Designing an antibody Fv against a clostridial ParB/Sulfiredoxin domain-containing protein

A lone tryptophan lies among the leucines of a largely helical site, flanked by charged residues and an arginine-rich loop. The site belongs to a ParB/Sulfiredoxin domain-containing protein from Clostridia, and the binder is an antibody Fv.

Target sequence: MELSGLKLSDIHPSQFYISLEKLRQVEKWFRPDDLSHFEPVPVKRLNGRIIFTDGHTRAFAAYRKGLAKIPLVWDEDELDWEAYQLCADACSSRGIHTISDLQDRVVDADVYQHLWNDWCDTLHEILALRRSRPSLYSDYNNNGDES

Starting binder: VH: EVQLVQSGPELKKPGASVKVSCKASGYTFTDLYLNWVRQAPGQGLEWMGWINTETGEPTYADDFKGRFVFSLDTSVSTAYLQISSLKAEDTAVYYCERTILIDNWGQGTLVTVSS VL: DIQVTQSPSSLSASVGDRVTITCITSTDEKPIINWYQQKPGKVPKLLISGKNPRVPGVPSRFSGSGSGTDFTLTISSLQPEDVATYYCLQIYRDTDTFGQGTKVEIK

In silico complex, binder last:
């Protein structure tokens, strides 16, 4: 599927919380009627799904304003796709399949740290101990959603 | 969906051999180590070791160095546990298991060793 | 031999009681501790991994805590469906080590 045909509802999250603080920063500049300054949100095709690799907060802000589509880009960075696949699977196990499923998962910084960042840290620790192949990619970005 | 599907129950006599299979699906088999865990009737869980699913290199817990052999067939995403020279004390449920954050256990394979 | 000591080996408590299970690790070098629940005839089920919150579908009455060598699983208000055997698992370097298990029963 080409990027121009993708809706927000076609893209699977790889993060299961939204930082309220980050969302408020996005809302200071986000204008749903003018996307000329909207940095495209990166996506990747993994195991039959198209997933967000970053930009969950921007995508969520756009969703909240009623947008069905946003500017997208294929992620061509060399990232830890095994970790991203596990994150997307973790979202699915929590009933999170689209950005709209994050509506009840906007949390303050303390909760975000405990429920998301610490989970990512534990995932990284376990992968370092139990992955069969050495990682050939850049560090997993901790799904730090950048506005 | 990740699944680990194990072979069915085995009834064996002392001195025989058994080979338990664990077929993985729903993920890239060679990404993560695969663990083997034993549970004798009425007893606790025992970690037997793991196998590197890319290289086939096994690591065995001390009590399982010897008659227990881990192997792979990556062409069919399957891991194997072979137990030779079976003893009555090998009677147990044997599990294959993947990773701890996204919990995936096989259904277990009961191996019964009796005269 | 690496040993991980779990206590108590069994306990019996009333519905609504607070239950605490302790896992003493073989190392203080920041092992990862997992907690599993196993009901009779069933496969073990992961409750908590490392410093994470409980796994999806696990009731909020289950929590994990600890540091150094002392780790604890707490059931804040024991329910009849919590009757099971509980295991801690130490993940450290190239070895996984289960505790002996704690059988939890209702009085």
């Amino acid at each position: 599927m080409e990027l121009s045909g993708l809706k927000l509802s076609d893209i699977h999250p790889s993060q299961f919380y939204i930082s309220l603080e980050k969302l408020r920063q996005v809302e200071k500049w986000f204008r749903p009627d003018d996307l000329s300054h909207f940095e495209p949100v990166p996506v990747k095709r993994l195991n039959g799904r198209i997933i967000f690799t970053d930009g969950h907060t921007r995508a969520f802000a756009a969703y909240r304003k009623g947008l069905a589509k946003i500017p997208l880009v294929w992620d061509e960075d060399e990232l830890d796709w095994e970790a991203y696949q596990l994150c997307a699977d973790a979202c699915s196990s929590r009933g999170i399949h689209t950005i709209s499923d994050l509506q009840d998962r906007v949390v303050d910084a303390d909760v975000y740290q405990h429920l998301w960042n610490d989970w990512c840290d534990t995932l990284h620790e376990i992968l370092a101990l139990r992955r069969s192949r050495p990682s050939l990619y850049s560090d997993y970005n901790n799904n730090g959603d950048e506005s | 969906e990740v699944q680990l599907v194990q072979s069915g129950p085995e009834l064996k006599k002392p001195g025989a051999s058994v080979k338990v299979s664990c077929k993985a699906s729903g993920y890239t088999f060679t990404d993560l180590y695969l663990n083997w865990v034993r549970q004798a009737p009425g007893q606790g869980l025992e970690w037997m070791g793991w196998i590197n699913t890319e290289t086939g290199e096994p690591t065995y817990a001390d009590d399982f160095k010897g008659r227990f052999v881990f192997s792979l067939d990556t062409s069919v995403s399957t891991a194997y546990l072979q137990i030779s020279s079976l003893k009555a004390e090998d009677t147990a449920v044997y599990y294959c298991e993947r990773t701890i954050l996204i919990d995936n256990w096989g259904q277990g394979t009961l191996v019964t060793v009796s005269s | 031999d690496i040993q991980v000591t779990q206590s108590p080996s069994s306990l019996s408590a009333s519905v609504g009681d607070r239950v605490t299970i302790t896992c003493i690790t073989s190392t203080d070098e920041k092992p990862i501790i997992n907690w599993y629940q196993q009901k009779p005839g069933k496969v073990p089920k992961l409750l908590i991994s490392g410093k994470n919150p409980r796994v999806p579908g696990v009731p909020s009455r289950f929590s994990g805590s600890g540091s150094g060598t002392d780790f604890t699983l707490t059931i804040s208000s024991l329910q009849p469906e919590d009757v099971a055997t509980y295991y801690c698992l130490q993940i450290y370097r190239d070895t996984d080590t289960f505790g002996q298990g704690t059988k939890v029963e209702i009085k």

All structures and outcomes here come from computation, with no laboratory measurement behind them. Binder residues carry H: or L: for the heavy or light chain, numbered sequentially along each, while target residues have no prefix. Each variant is built on the running best and compared with it.

1. H:L32Y with H:T99I sharply decreases predicted affinity. Originally, H:L32 in CDR-H1 rests against R131, and H:T99 in CDR-H3 only grazes I126. The variant yields no reliable bound model, so neither replacement can be singled out.

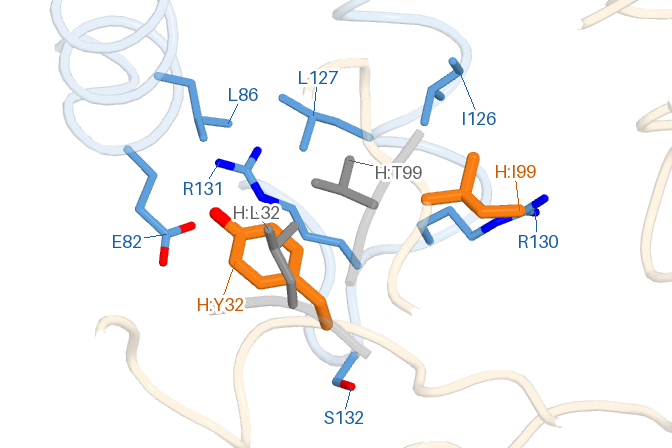
H:L32Y and H:T99I near I126 and R131, with old side chains gray, new ones orange and target residues blue. The close-ups each come from a single predicted structure, whose polar contacts are dashed; the text follows the consensus of the predictions, so the two can differ.

2. H:L32D alone is computed to be strongly unfavorable. Again the complex cannot be modelled with confidence. Although R131 is nearby, aspartate does not substitute for leucine, perhaps because the leucine's nonpolar shape supports the loop.

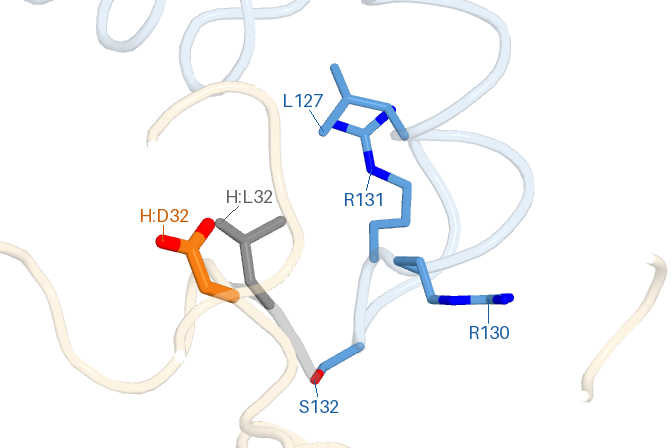
H:L32D near R130, R131 and S132, overlaid on the earlier pose.

3. H:D31K greatly underperforms in silico. This CDR-H1 aspartate forms a salt bridge with R133 and a backbone hydrogen bond with S132, but also lies against the like-charged E82. Lysine gives no dependable pose, suggesting that pairing with R133 matters more than relieving repulsion from E82.

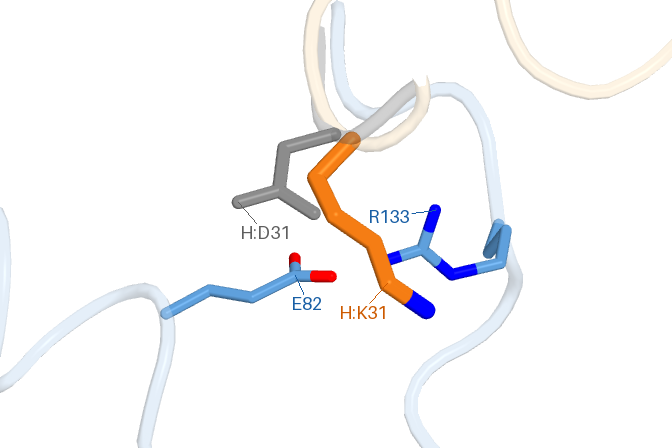
H:D31K near E82 and R133, overlaid on the earlier pose.

4. L:I91L leaves predicted affinity essentially unchanged. In CDR-L3, isoleucine skims L129 and R130, whereas leucine packs against I126, and H:I100 gains contact with L86. The extra packing brings no clear benefit, and the starting design remains the running best.

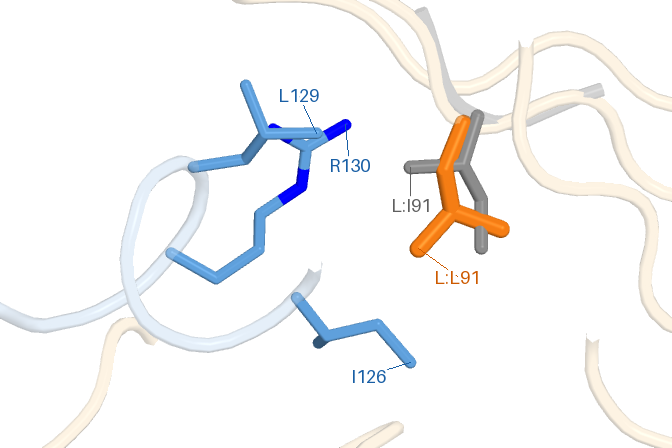
L:I91L near I126, L129 and R130.

5. L:N52G with L:I91L greatly increases predicted affinity, and both are carried forward. In CDR-L2, asparagine packs against W119 and hydrogen-bonds to its backbone. Glycine instead makes a backbone hydrogen bond to T122, while neighboring L:P53 gains H114 and W119. L:L91 makes only glancing contacts and was neutral alone, so glycine probably drives the gain by letting the loop settle against the helix.

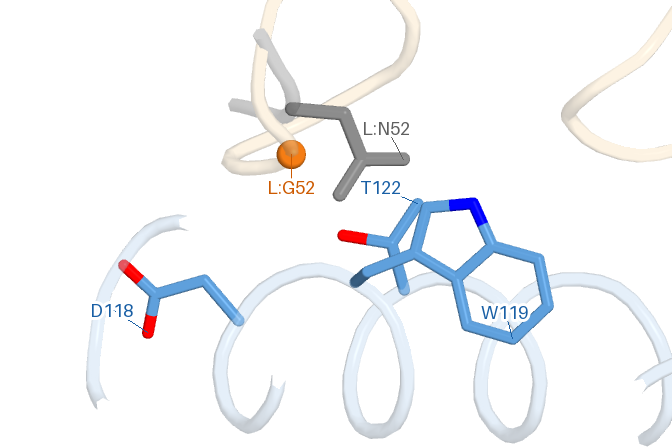
L:N52G near D118, W119 and T122.

6. H:Y33I with L:Y92F performs about as well as the running best in silico and is not kept. At CDR-H1 position 33, isoleucine preserves the backbone hydrogen bonds to R130 and S132 and the packing on R130, but gives up packing on R131 and S132. Either ring at L:92 just brushes R130. In this pairing, the tyrosines appear dispensable.

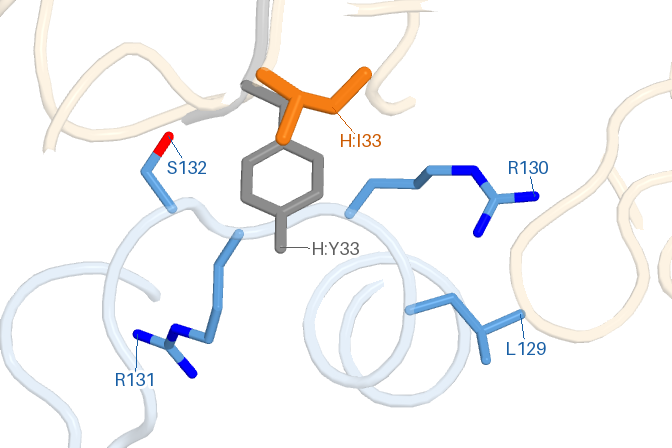
H:Y33I near R130, R131 and S132.

7. L:P53H with L:D94W is expected to hurt. Histidine keeps W119 and reaches D118, but loses proline's contacts with H114 and L115. The hydrogen bond from L:G52 to T122 also goes, although L:K51 gains a salt bridge with E125. In CDR-L3, tryptophan loses aspartate's faint contact with R130. An unseated CDR-L2 is plausible, but the two effects are not separated.

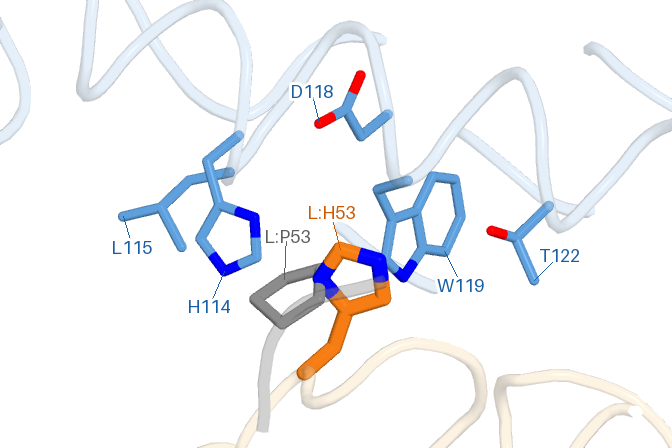
L:P53H near H114, L115, D118 and W119.

8. With H:Y33W and L:D96S, predicted affinity falls steeply. Tryptophan retains packing on R130 and S132 but loses the backbone hydrogen bond to S132, forming a bond to the R131 backbone instead. In CDR-L3, serine reduces a salt bridge with R130 to a hydrogen bond. Either the lost charge or the larger ring could be responsible.

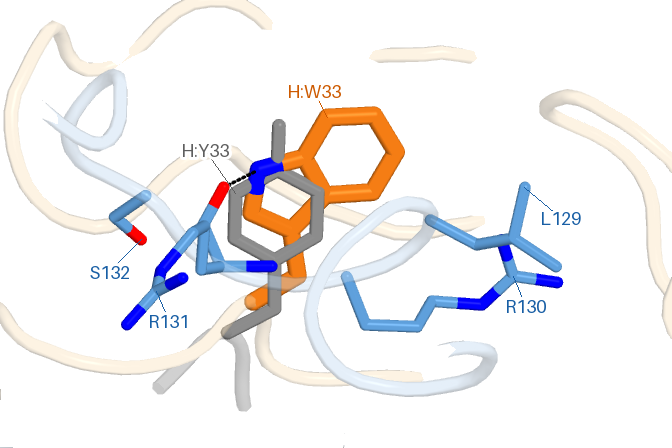
H:Y33W near R130, R131 and S132.

9. H:L32N with H:Y33N is computed to be highly unfavorable. H:L32 makes only light contacts in the running best, whereas asparagine there hydrogen-bonds to E82 and S132. H:N33 adds hydrogen bonds to R130 and S132 but loses tyrosine's packing. Polar groups must shed water to bind, so the new bonds may not repay the loss of nonpolar surface.

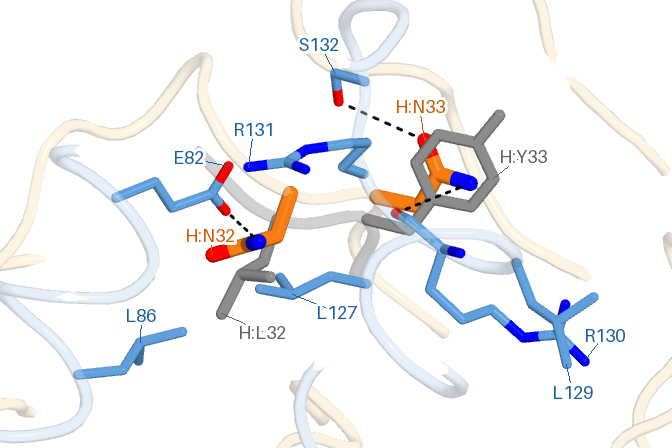
H:L32N and H:Y33N near E82, R130 and S132.

10. H:Y33D with H:N52D underperforms by a wide margin in silico. Tyrosine grips R130 through S132, and the CDR-H2 asparagine hydrogen-bonds to the S132 backbone. Neither aspartate holds a stable contact, the pose shifts, and H:D31 loses its bond to S132. An arginine-rich loop evidently does not welcome acids at every position.

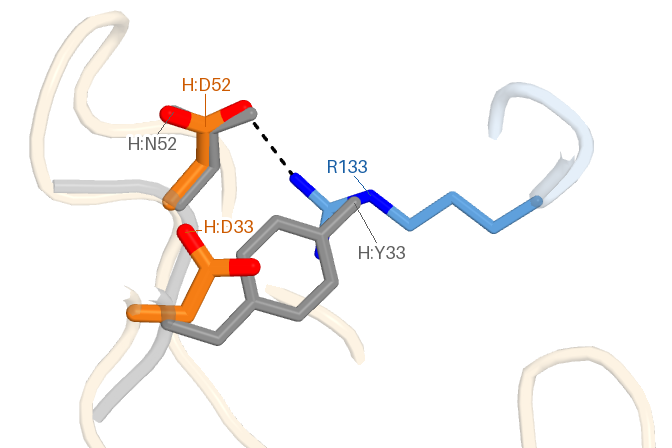
H:Y33D and H:N52D with R133, the old binder overlaid on the new pose.

11. L:P56E increases predicted affinity and joins the running best. Proline at this end of CDR-L2 simply packs against R94. Glutamate keeps that contact and adds salt bridges with R94 and R105. This charge pairing likely outweighs the loss of a backbone hydrogen bond from L:T95 to R130.

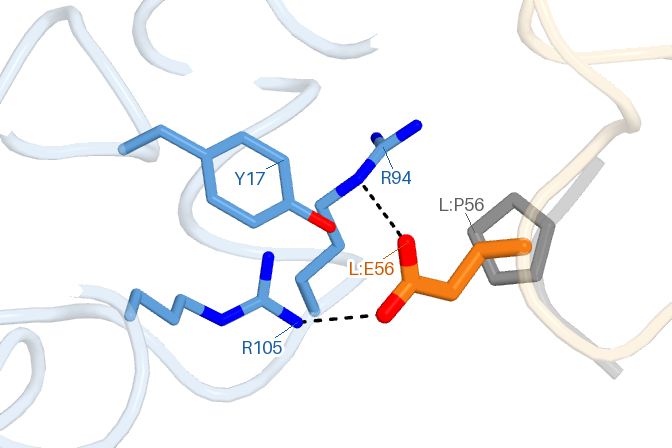
L:P56E near Y17, R94 and R105.

12. H:L32Q with L:T95E is computed to be unfavorable. Glutamine packs against L86 in place of leucine's light contacts around R130, and H:I100 loses L123. In CDR-L3, threonine grazes R130, but glutamate finds no lasting partner. The new charge seems to go unused, though either replacement may contribute to the decline.

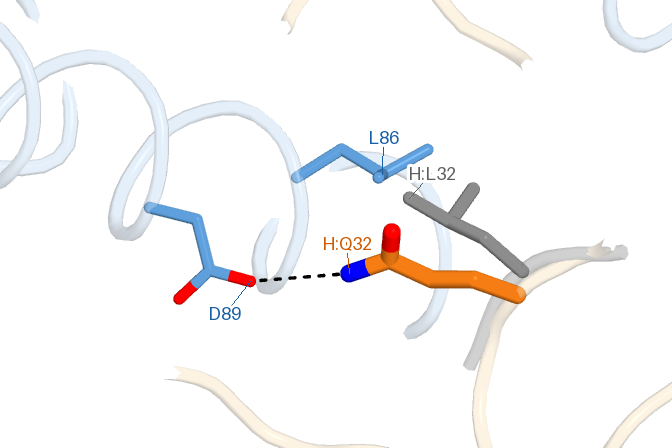
H:L32Q near L86 and D89, the old binder overlaid on the new pose.

13. H:T53S with L:E56W is expected to hurt severely. In the running best, H:T53 in CDR-H2 hydrogen-bonds to S132, and L:E56 pairs with R94 and R105. No credible pose emerges for the variant. Serine keeps a hydroxyl while tryptophan cannot form salt bridges, which makes the latter the likelier, though unproven, cause.

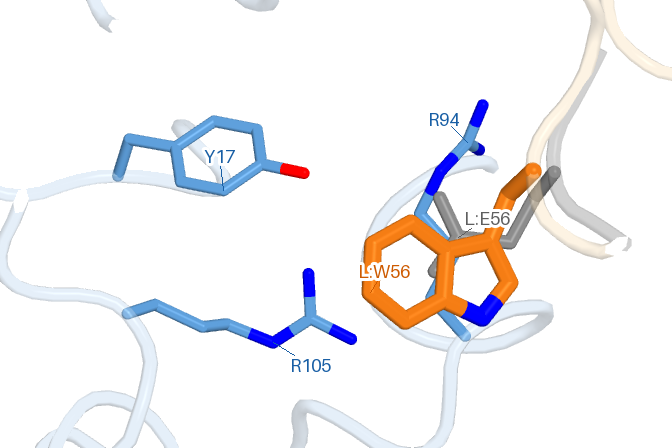
L:E56W near Y17, R94 and R105.

14. L:P53I alone decreases predicted affinity. Like histidine, isoleucine contacts D118 and W119 while abandoning H114 and L115, and L:G52 again loses its bond to T122. The bond from L:T95 to R130 returns without making up the difference. Since a nonpolar substitute also falls short, proline's rigid ring probably shapes this turn.

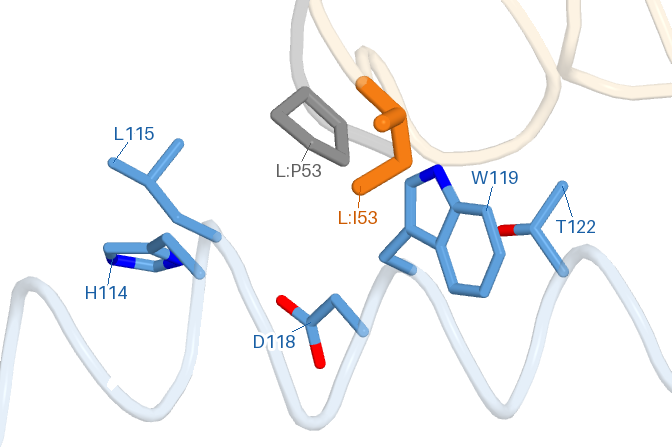
L:P53I near H114, L115, W119 and T122.

15. H:T99I with H:I102D outperforms the running best in silico, and both are kept. Position 99 still only grazes I126. Further along CDR-H3, aspartate trades isoleucine's packing on D89 and A90 for a hydrogen bond to S93 and a salt bridge with R94. L:E56 gains a hydrogen bond to Y17, while H:I100 and H:L101 lose packing on I126. The polar contacts offer a plausible explanation, but neither replacement is tested alone.

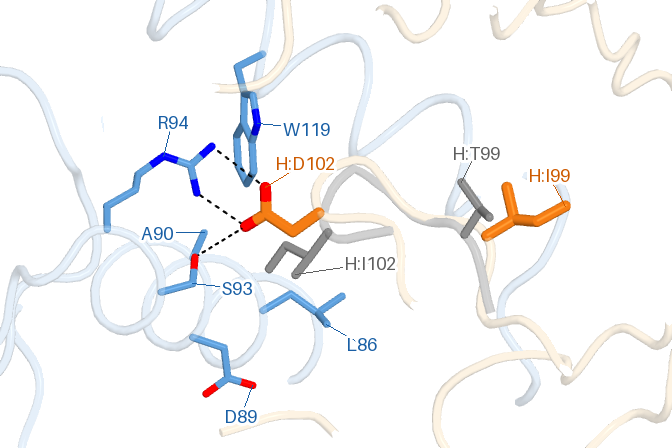
H:I102D and H:T99I near D89, S93 and R94.

16. Combining H:L32V and H:L101S causes a large drop in predicted affinity. H:L32 touches the target only lightly, whereas H:L101 in CDR-H3 nestles against W119, T122 and L123. The variant has no trustworthy pose. Serine would leave that largely nonpolar patch poorly covered, though valine may share the blame.

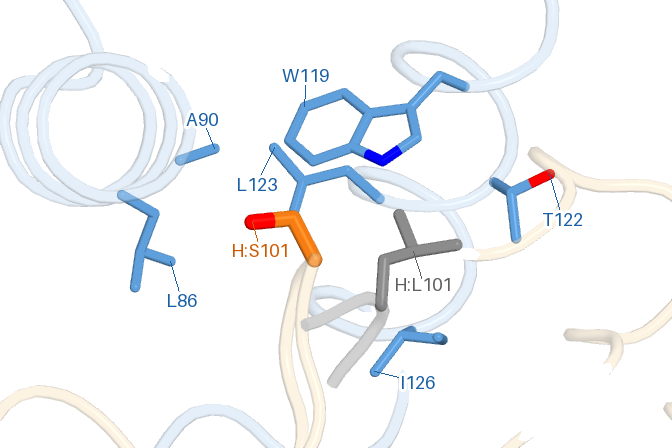
H:L101S near W119, T122 and L123, overlaid on the earlier pose.

17. H:Y33Q with H:I99W is expected to hurt. Glutamine keeps packing on R130 and the backbone bond to S132, but loses the backbone bond to R130 and packing on R131 and S132. Tryptophan presses against I126 and R130, far more closely than isoleucine, while L:E56 loses Y17. The added bulk may not offset a looser hold on the target loop.

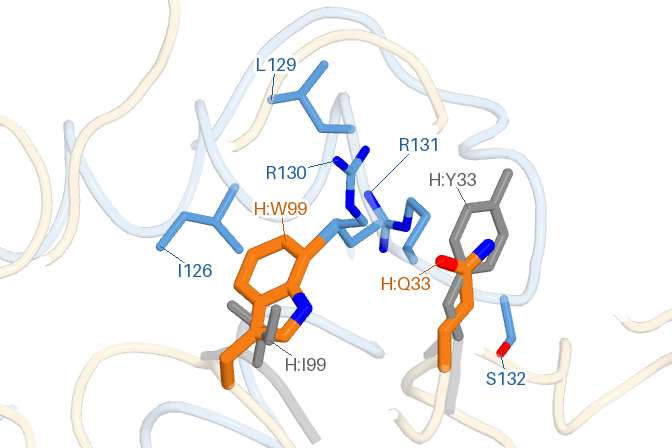
H:Y33Q and H:I99W near I126, R130 and S132.

The overall best is variant 15, which carries H:T99I, H:I102D, L:N52G, L:P56E and L:I91L. Its interface is modelled with confidence, and its predicted affinity is far above that of the starting design.

Final binder: VH: EVQLVQSGPELKKPGASVKVSCKASGYTFTDLYLNWVRQAPGQGLEWMGWINTETGEPTYADDFKGRFVFSLDTSVSTAYLQISSLKAEDTAVYYCERIILDDNWGQGTLVTVSS VL: DIQVTQSPSSLSASVGDRVTITCITSTDEKPIINWYQQKPGKVPKLLISGKGPRVEGVPSRFSGSGSGTDFTLTISSLQPEDVATYYCLQLYRDTDTFGQGTKVEIK

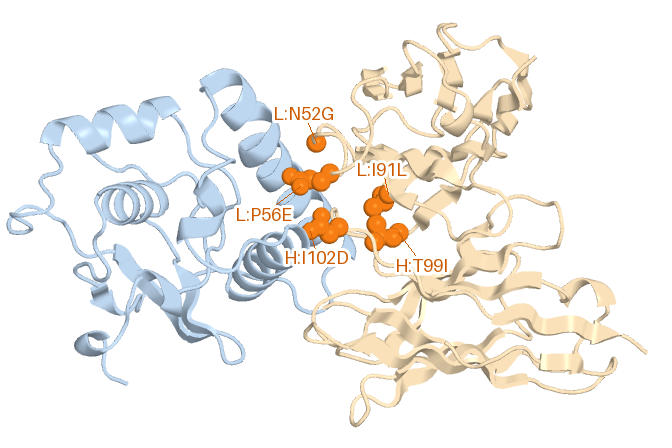
The whole final complex, with the target pale blue, the binder pale orange and side chains that differ from the start as orange spheres.

The predictions favor a binder that holds three regions of this target. Along R130 to R133, they favor acids at H:D31 and H:E54 for R133 and at L:D96 for R130, hydrogen bonds from H:N52 and H:T53 to S132, and tyrosine or possibly isoleucine at H:33. Around W119, they favor the nonpolar H:L101, a minimal side chain at L:G52 and the rigid L:P53. At R94 and R105, they favor glutamate at L:56, probably aided by aspartate at H:102 reaching R94.

They argue against reversing the charge at H:31, replacing L:P53, or disturbing H:L32, which makes little contact yet is never replaced without a computed loss. Polar residues or tryptophan at H:33 also appear only in underperforming pairs. Added acids are expected to help where they actually reach an arginine and leave the surrounding loops in place.